The target is a CoA-binding domain-containing protein, and the sequence shown may be a single domain of it. Domains of this family typically bind coenzyme A on a Rossmann-like fold.

Target sequence: MYGDEAAVRKILTGLGDTWAIVGLSSNQRRAAYGVAEVLQRYGKRVVPVHPKAETVHGEQGYASLADIPFDVDVVDVFVNSDLAGAVADEAVSKGAKAVWFQLDVIDEAAYDRTRAAGLEMVMDRCPAIEIPRLG

The site combines a loop, Asn27 to Arg30, with the helix that follows it (Ala31, Gly34, Val35, Val38, Arg41), and adds loop residues Phe78, Gln102, Leu103, Asp104, Asp124 and Cys126, then a last stretch of helix from Ala128 to Arg133. Its chemistry is mixed: basic side chains at Arg29, Arg30, Arg41 and Arg133, acidic ones at Asp104 and Asp124, and greasy patches between them.

The binder is a 92-residue helical minibinder.

Starting binder: SRAIRELKRILRELKELARRAKESGERDYEKANELVERASRILPKEMVEAHRVGPAEDDEEDEEDEAEIYYQKLRYLIRYIESRIERMEAAQ

Modelled complex:
Amino acid sequence: MYGDEAAVRKILTGLGDTWAIVGLSSNQRRAAYGVAEVLQRYGKRVVPVHPKAETVHGEQGYASLADIPFDVDVVDVFVNSDLAGAVADEAVSKGAKAVWFQLDVIDEAAYDRTRAAGLEMVMDRCPAIEIPRLG
Amino acid sequence: SRAIRELKRILRELKELARRAKESGERDYEKANELVERASRILPKEMVEAHRVGPAEDDEEDEEDEAEIYYQKLRYLIRYIESRIERMEAAQ
Repeated sequence: MYGDEAAVRKILTGLGDTWAIVGLSSNQRRAAYGVAEVLQRYGKRVVPVHPKAETVHGEQGYASLADIPFDVDVVDVFVNSDLAGAVADEAVSKGAKAVWFQLDVIDEAAYDRTRAAGLEMVMDRCPAIEIPRLG
Repeated sequence: SRAIRELKRILRELKELARRAKESGERDYEKANELVERASRILPKEMVEAHRVGPAEDDEEDEEDEAEIYYQKLRYLIRYIESRIERMEAAQ
């Protein structure tokens, strides 16, 4: 819906492979856990971001985007729409190339300002659904 | 096709469960998992089984977290099934 098919394809295939996953903890019942695994199988490096800073899917976690000691390409956001805009702003400050808001995560003002800052962005999409559609 | 019609029936039932969860906090784990089972007979099991629901066993989640997890699983399955129906219809 938000972000056309070209943006989805560019983010998944053209902006690098390092994905910071905001909201990813060891809780296997949360969507982030399974989606991160799909991204890994697709060839992405996932970096868990959650206050608990847990190791998830064999990857060291961090409490915030700022704590990550290396560049990230895409910031994938599972937090609620009320919180997601601040995460998008942090992604811009971190120097990410794209922001991806997960299903039902929508903030139109954040979408506009993130794209104005020069990042690719999509909302209300899921890599696990979009990757099979790239074929 | 019979597969597409069955998926559309499952979809309608999932949307009703999601609506009740959002409007009233109702959670029907048995019905939700029945729908997951029906979908898994048509769609790849590994993609569908991730959407099974139930109360936390190993984690202590509060009521708001449980409601959010339940609703999210329904919403993700709904969107997955919608995408699969679209692809199946385009292939006909």

Most of its contacts come from its fourth helix, residues 66 onward, and from the loop before it. Everything below is computed: the complexes are modelled, and variants are ranked by how favorably a model judges the interface, with no laboratory measurement behind them. Each variant is built on the incumbent, the best design so far, and its substitutions carry forward only if it ranks higher.

## Glu66 and Arg84

The first variant is p.Glu66Asp plus p.Arg84Gln, both in helix 4 of the binder. Glu66 forms a salt bridge with the target's Arg29, while Arg84 has no steady contact with the target. By the model, the variant is about as likely to bind as the incumbent, which stays in place. Asp66 keeps the salt bridge and Gln84 is as idle as Arg84 was. The likely reason for the tie is that the acid survives, one carbon shorter.

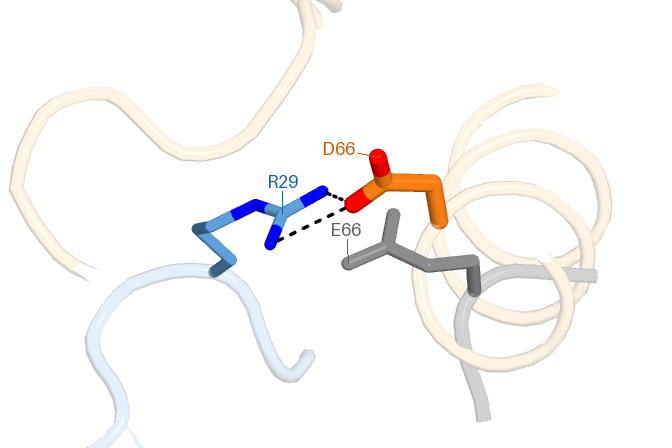
Close-up of p.Glu66Asp beside the target's Arg29, with the old side chain in gray, the new one in orange and the target in blue. Only one of the repeated predictions is pictured each time, with dashes for its possible hydrogen bonds; a bond that most other predictions lack is treated as absent in the text.

## Ile69 and Arg79

Next comes p.Ile69Trp plus p.Arg79Lys, again in helix 4. Ile69 packs against the target's Arg29 and Arg30. Arg79 packs on Leu103, pairs its charge with Asp124 and hydrogen-bonds to that residue's backbone. This variant ranks far lower, and the incumbent stands. The model finds no placement it trusts, so there are no new contacts to read. Tryptophan's bulk may not fit where isoleucine sat, but the lysine could equally be at fault.

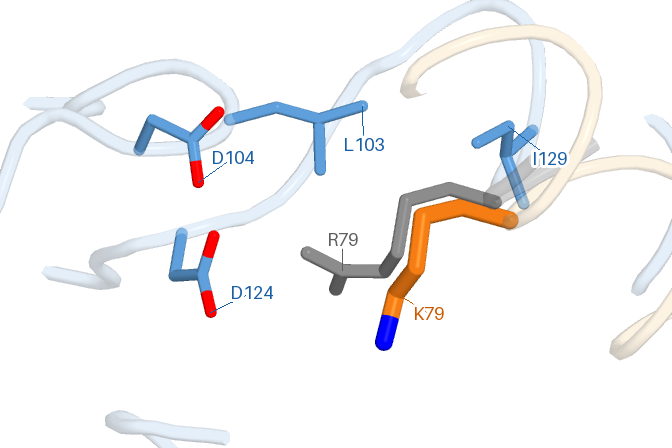
Close-up of p.Arg79Lys with the target's Leu103, Asp104, Asp124 and Ile129.

## Arg75 and Tyr80

Here the variant is p.Arg75Lys plus p.Tyr80Phe. In helix 4, Arg75 makes a salt bridge with the target's Asp104, and Tyr80 packs on Ile129. The model sees no real difference in ranking, so the incumbent is unchanged. Lys75 holds the salt bridge and also packs on Asp104; Phe80 still packs on Ile129. Each substitution preserves what seems to count: a positive charge at 75, an aromatic ring at 80.

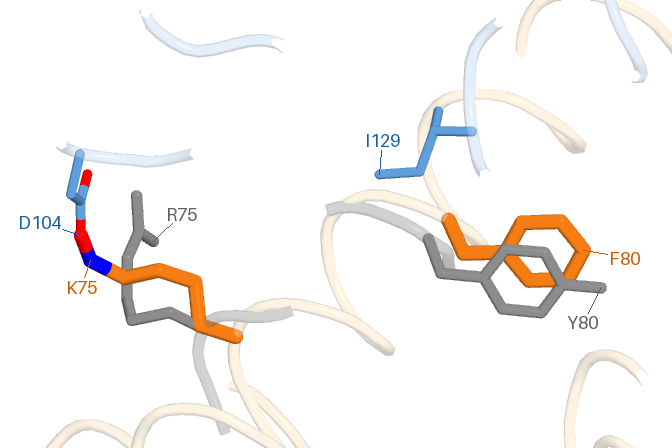
Close-up of p.Arg75Lys and p.Tyr80Phe with the target's Asp104 and Ile129.

## Asp65 and Glu68

The variant p.Asp65His plus p.Glu68Leu changes two binder acids, one in the loop just before helix 4 and one in its first turn. Both form salt bridges with the target's Arg30. The result is far less likely to bind, by the model, and is set aside. The pose is too uncertain to show what His65 and Leu68 do. A plausible reason is that two negative charges facing Arg30 disappear together, though the pair cannot be separated.

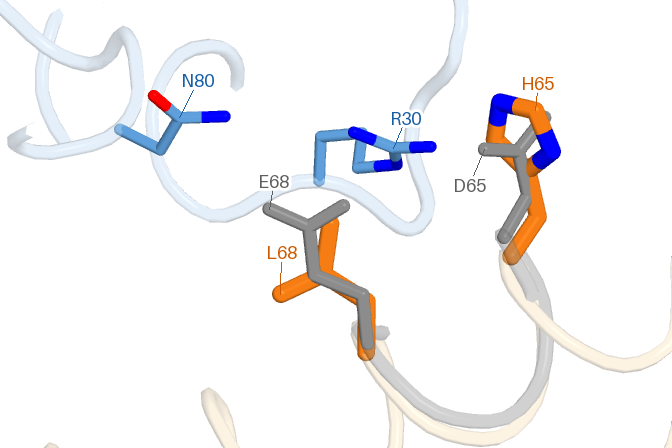
Close-up of p.Asp65His and p.Glu68Leu with the target's Arg30 and Asn80.

## Glu61, Glu66, Ser83 and Arg87

Four substitutions arrive together: p.Glu61Phe plus p.Glu66Val plus p.Ser83Pro plus p.Arg87Gln. Glu61, in the loop, hydrogen-bonds to the target's Asn27, and Glu66 pairs with Arg29. Farther along helix 4, Ser83 only grazes Ile129 and Arg133, while Arg87 packs on Arg133 and hydrogen-bonds to the backbone of Pro132. The variant ranks far lower than the incumbent, which remains. No reliable pose emerges. Proline inside a helix tends to disrupt it, so Pro83 is a natural suspect, but nothing here isolates it.

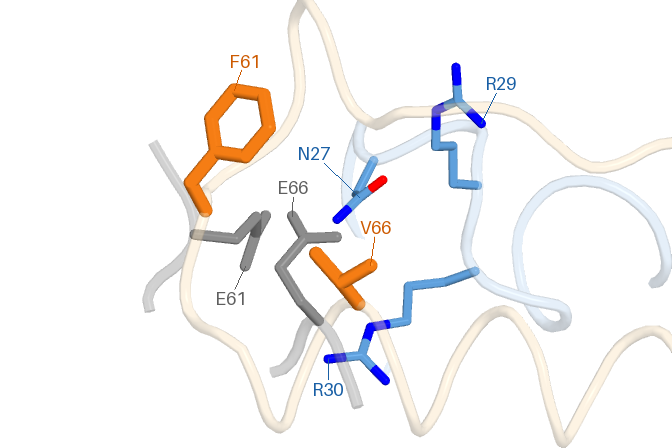
Close-up of p.Glu61Phe and p.Glu66Val with the target's Asn27, Arg29 and Arg30.

## Ala56, Asp65, Glu68 and Ile69

This variant is p.Ala56Tyr plus p.Asp65Glu plus p.Glu68Thr plus p.Ile69Glu. In the incumbent, loop residue Ala56 just grazes the target's Arg29, Asp65 and Glu68 pair with Arg30, and Ile69 packs on both arginines. By the model, binding becomes far less likely, and none of the four is kept. The new contacts cannot be read, because the predicted placement is unreliable. Glu69 gives up the greasy surface of isoleucine, which may contribute, but the other three substitutions cloud the picture.

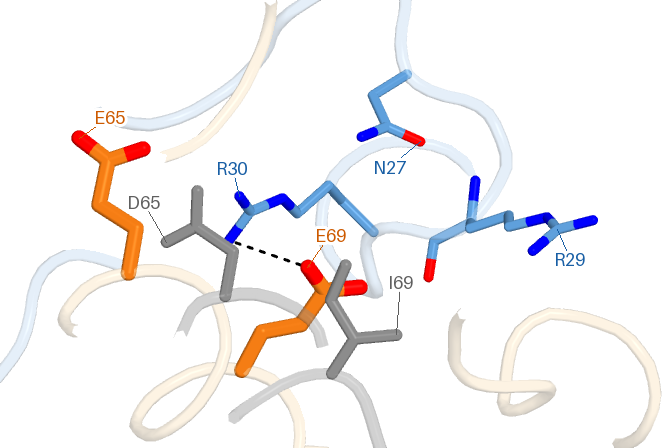
Close-up of p.Ile69Glu and p.Asp65Glu with the target's Asn27, Arg29 and Arg30.

## Glu61 and Glu66

With p.Glu61Asp plus p.Glu66Trp, the same two binder acids are in play: Glu61 hydrogen-bonded to the target's Asn27, Glu66 paired with Arg29. Again the ranking falls far below the incumbent, which is retained. This time the pose is readable. Asp61 has no steady contact, Trp66 packs on Arg29, and binder Glu46 gains a salt bridge with the target's Arg41. That gain evidently does not make up the difference. The shorter Asp61 may simply fail to reach Asn27.

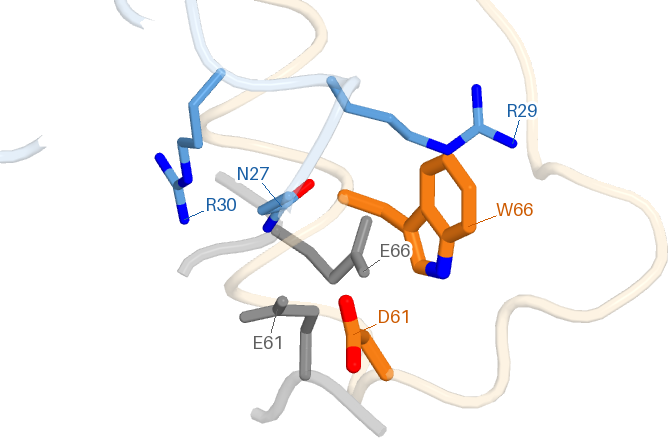
Close-up of p.Glu61Asp and p.Glu66Trp with the target's Asn27, Arg29 and Arg30.

## Ile69 and Arg79 again

Now p.Ile69Leu plus p.Arg79Lys. As before, Ile69 packs on the target's Arg29 and Arg30, and Arg79 combines packing on Leu103 with polar contacts to Asp124. The variant is far less likely to bind, by the model, so both residues revert. Leu69 packs on the same two arginines. Lys79 still packs on Leu103 but loses both contacts with Asp124. That points toward position 79: lysine keeps the charge, but its single amine can form fewer simultaneous hydrogen bonds than arginine's larger head group.

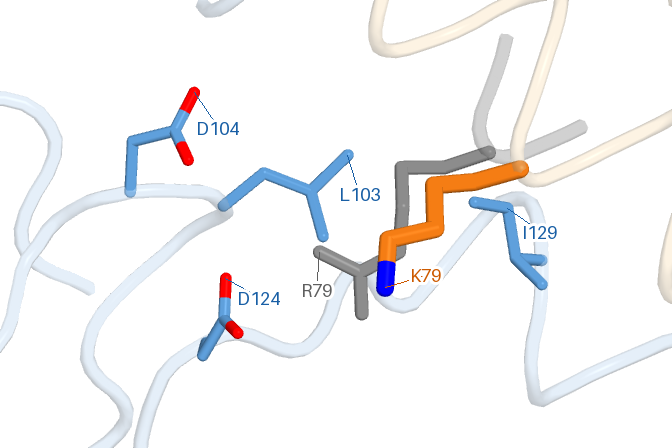
Close-up of p.Arg79Lys with the target's Leu103, Asp104, Asp124 and Ile129.

## Ala56 and Glu66

The variant p.Ala56Arg plus p.Glu66Trp alters two binder positions near the target's Arg29: Ala56 makes slight contact with it, and Glu66 forms a salt bridge. It ranks far lower, and the incumbent holds. Arg56 finds no steady partner, and Trp66 packs on Arg29. Binder Gln72 gains a hydrogen bond to the backbone of Ala31 and Arg75 packs on Asp104, while Gly54 and Glu61 lose their hydrogen bonds to Arg29 and Asn27. One likely factor is repulsion, since Arg56 brings positive charge toward a positively charged residue.

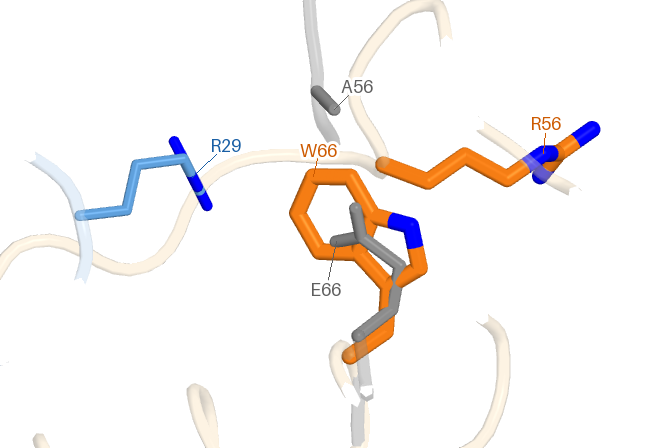
Close-up of p.Glu66Trp and p.Ala56Arg with the target's Arg29.

## Ala56, Glu61, Glu66 and Lys73

Here p.Ala56Arg plus p.Glu61Met plus p.Glu66Tyr plus p.Lys73Gln are combined. Ala56 brushes the target's Arg29, Glu61 hydrogen-bonds to Asn27, Glu66 pairs with Arg29, and Lys73, in helix 4, packs on Arg29. The variant ranks lower, and nothing is carried forward. Arg56 and Tyr66 make no steady contact, Met61 grazes Asn27, and Gln73 hydrogen-bonds to the backbone of Arg29. The loss of two acids from a basic stretch of the site is a reasonable, unproven explanation.

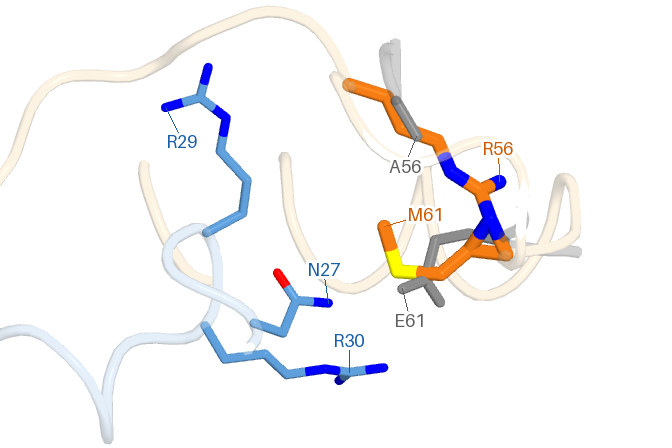
Close-up of p.Glu61Met and p.Ala56Arg with the target's Asn27, Arg29 and Arg30.

## Met47, Ala56, Gln72 and Lys73

Next is p.Met47Glu plus p.Ala56Pro plus p.Gln72Glu plus p.Lys73Arg. Met47, in helix 3, lightly touches the target's Ala128, and Ala56 does the same to Arg29. Gln72 has no steady contact, and Lys73 packs on Arg29. This variant ranks higher and becomes the incumbent, with all four substitutions. Glu72 forms a salt bridge with Arg30, hydrogen-bonds to the backbone of Ala31 and packs on it. Pro56 packs on Arg29, and the backbone of binder Val53 hydrogen-bonds to Arg29. In exchange, Asp65 loses its salt bridge with Arg30, Arg73 makes only slight contact with Arg29, and Glu47 has no steady contact. The new acid opposite Arg30 is the likeliest help, though the four are not separated.

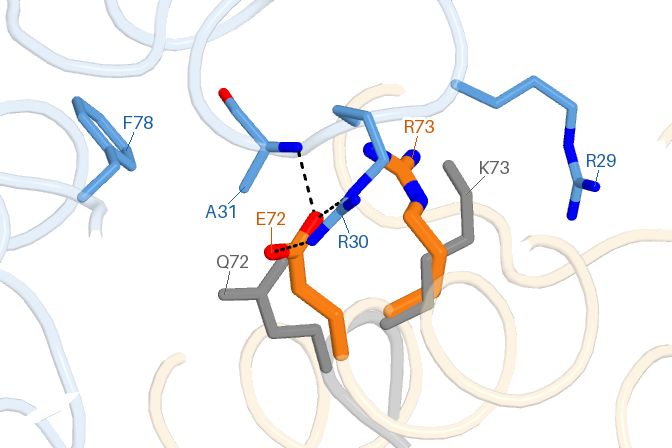
Close-up of p.Gln72Glu and p.Lys73Arg with the target's Arg29, Arg30, Ala31 and Phe78.

## Gly54 and Arg87

On the new incumbent comes p.Gly54Ile plus p.Arg87Met. Gly54, in the loop, now only grazes the target's Arg29, and Arg87, late in helix 4, packs on Arg133. The variant is more likely to bind, by the model, and both substitutions are kept. Ile54 packs on Arg29 and Met87 still packs on Arg133. Binder Arg73 now packs on Ala31, and the backbone of Ser83 hydrogen-bonds to Arg133, while Val53 loses its bond to Arg29. Isoleucine offers a side chain where glycine has none, and Met87 removes a positive charge facing Arg133; either could matter.

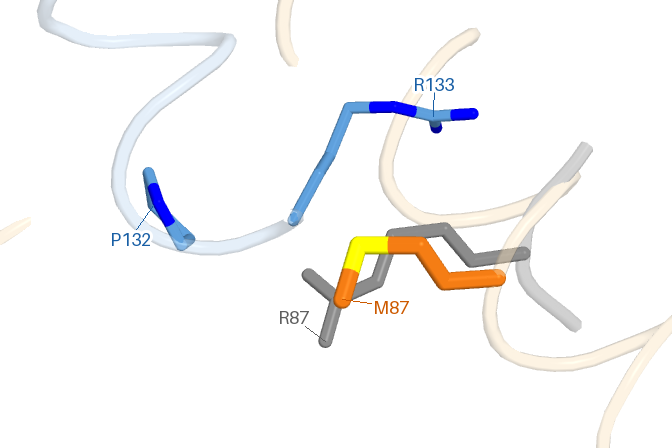
Close-up of p.Arg87Met with the target's Pro132 and Arg133.

## Glu47 and Arg73

The variant p.Glu47Thr plus p.Arg73Leu revisits two recently changed positions. In the incumbent, Glu47 packs on the target's Pro132, and Arg73 packs on Ala31 and hydrogen-bonds to the backbone of Arg29. The ranking drops, and the incumbent stays. Thr47 merely brushes Val38, and Leu73 packs on Arg29 and Ala31. Binder Ala50, Ile54 and Tyr76 gain packing on Gly34, Gln28 and Val35, while Ser83 loses its backbone hydrogen bond to Arg133. With gains and losses on both sides, the contacts give no clear explanation.

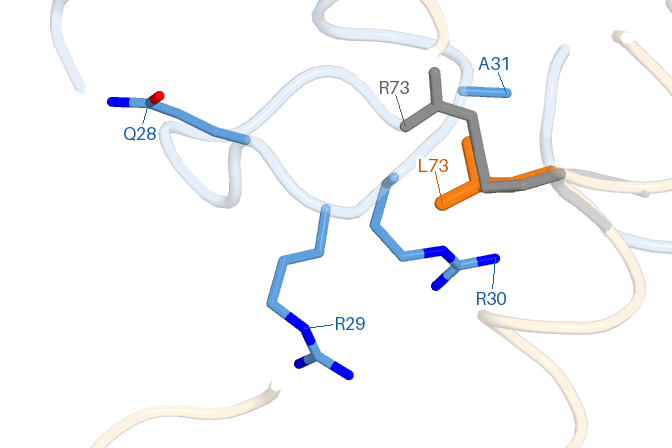
Close-up of p.Arg73Leu with the target's Gln28, Arg29, Arg30 and Ala31.

## Ile54, Arg73, Arg75 and Arg79

Four positions change in p.Ile54Arg plus p.Arg73Tyr plus p.Arg75Lys plus p.Arg79Met. Ile54 packs on the target's Arg29; Arg73 contacts Arg29 and Ala31; Arg75 pairs with Asp104; Arg79 packs on Leu103 and holds Asp124 through charge and hydrogen bonding. The variant ranks far lower, so the incumbent keeps all four residues. Arg54 only skims Gln28 and Arg29, Tyr73 packs on Arg29, and Lys75 preserves its salt bridge. Met79 packs on Leu103 but has lost Asp124. An uncharged side chain cannot pair with that aspartate, which is probably part of the cost.

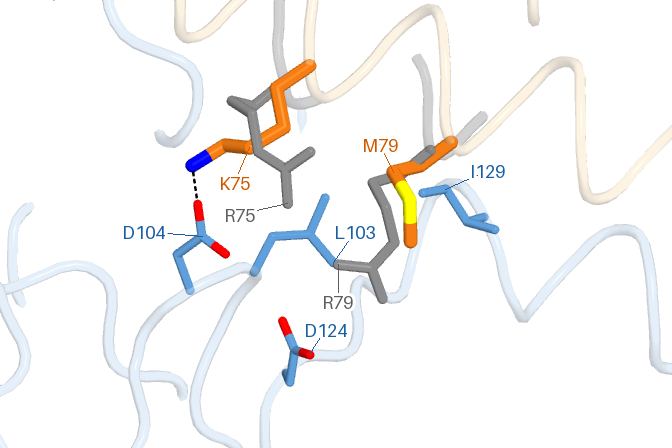
Close-up of p.Arg79Met and p.Arg75Lys with the target's Leu103, Asp104, Asp124 and Ile129.

## Arg73 and Met87

In p.Arg73Lys plus p.Met87Val, the residues at stake are Arg73, with its packing on the target's Ala31 and hydrogen bond to the backbone of Arg29, and Met87, which packs on Arg133. The ranking is essentially level, and the incumbent is kept. Lys73 retains the packing but not the hydrogen bond, and Val87 still packs on Arg133. Binder Ile54 and Tyr76 add packing on Gln28 and Gln102. Both substitutions are conservative, one keeping a charge and the other a greasy surface, which fits the small effect.

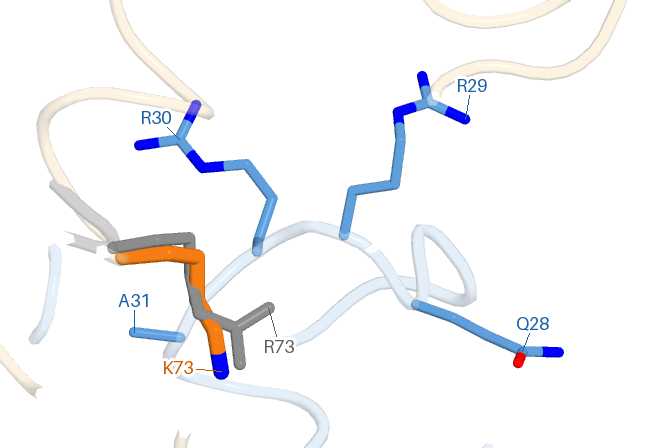
Close-up of p.Arg73Lys with the target's Gln28, Arg29, Arg30 and Ala31.

## Ser40 and Glu66

The variant p.Ser40Ile plus p.Glu66Asp joins a helix 2 residue with no steady target contact to the familiar Glu66, paired with the target's Arg29. It ranks higher and becomes the incumbent, carrying both substitutions. Ile40 still has no steady contact, and Asp66 maintains the salt bridge. Binder Tyr29 gains a hydrogen bond to the target's Arg29. That bond may help, but the contacts do not show how either substitution brings it about.

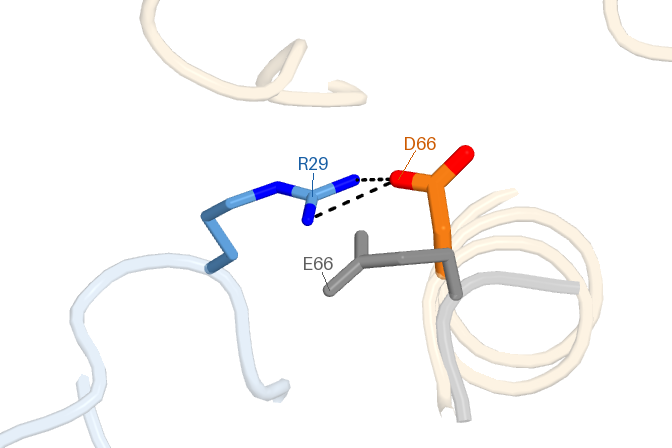
Close-up of p.Glu66Asp with the target's Arg29.

## Pro56 and Asp66

Finally, p.Pro56Gln plus p.Asp66Gln. Pro56 packs on the target's Arg29, and Asp66 forms a salt bridge with it. By the model, this variant and the incumbent are about equally likely to bind, so the incumbent remains. Gln56 packs on Arg29 and hydrogen-bonds to it, whereas Gln66 has no steady contact. Binder Arg73 gains packing on Arg29, while Tyr29 and the backbone of Ile54 lose their hydrogen bonds to it. New contacts with Arg29 may offset the lost ones.

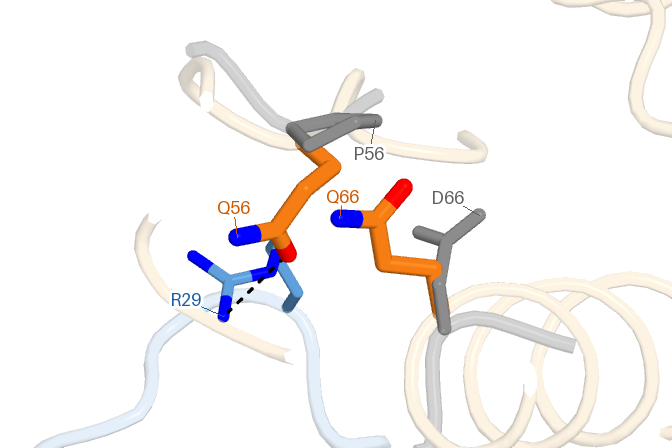
Close-up of p.Pro56Gln and p.Asp66Gln with the target's Arg29.

## The best design

The overall best is the incumbent set by p.Ser40Ile plus p.Glu66Asp. It also carries p.Met47Glu, p.Gly54Ile, p.Ala56Pro, p.Gln72Glu, p.Lys73Arg and p.Arg87Met, and the model ranks it far above the starting design.

Final binder: SRAIRELKRILRELKELARRAKESGERDYEKANELVERAIRILPKEEVEAHRVIPPEDDEEDEEDDAEIYYERLRYLIRYIESRIEMMEAAQ

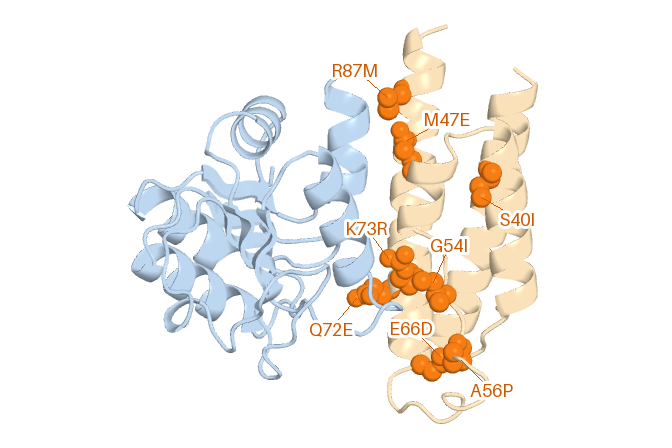
The whole final complex, with the target in pale blue, the binder in pale orange and the side chains that differ from the start as orange spheres.

## What this target wants from a binder

The predictions favor a helix with a different job at each end. Near its start, the target's Arg29 and Arg30 call for acids and compact packing. Glu72 looks valuable opposite Arg30, though it arrived in company. Position 66 accepts Asp, Glu or even Gln, while Val, Trp and Tyr appear only in variants that rank lower. Ile69 supplies packing, which Leu can reproduce. In the loop, Ile54 and Pro56 suit Arg29, and Gln56 is tolerated; arginine at either position appears only in lower-ranking variants.

In the middle of the helix, the target's acids want positive charge. Position 75 needs a base that can pair with Asp104, and Lys serves as well as Arg. Position 79 is stricter: Lys and Met both occur only in variants that rank far lower, and wherever the pose is readable, Asp124 is lost. Keeping Arg79 is the safest reading, although no variant tests it alone. At position 73, Arg and Lys rank level, while Leu, Tyr and Gln appear in lower-ranking company.

Toward the end, an aromatic ring at position 80 covers Ile129, with or without tyrosine's hydroxyl. Met or Val at 87 packs on Arg133, and Glu86 pairs with it. Proline at 83 is best avoided, on general helix chemistry more than on proof. The broader lesson is to match each charge on the target, fill the greasy gaps between, and treat any substitution tested only in a group as a lead that still needs testing alone.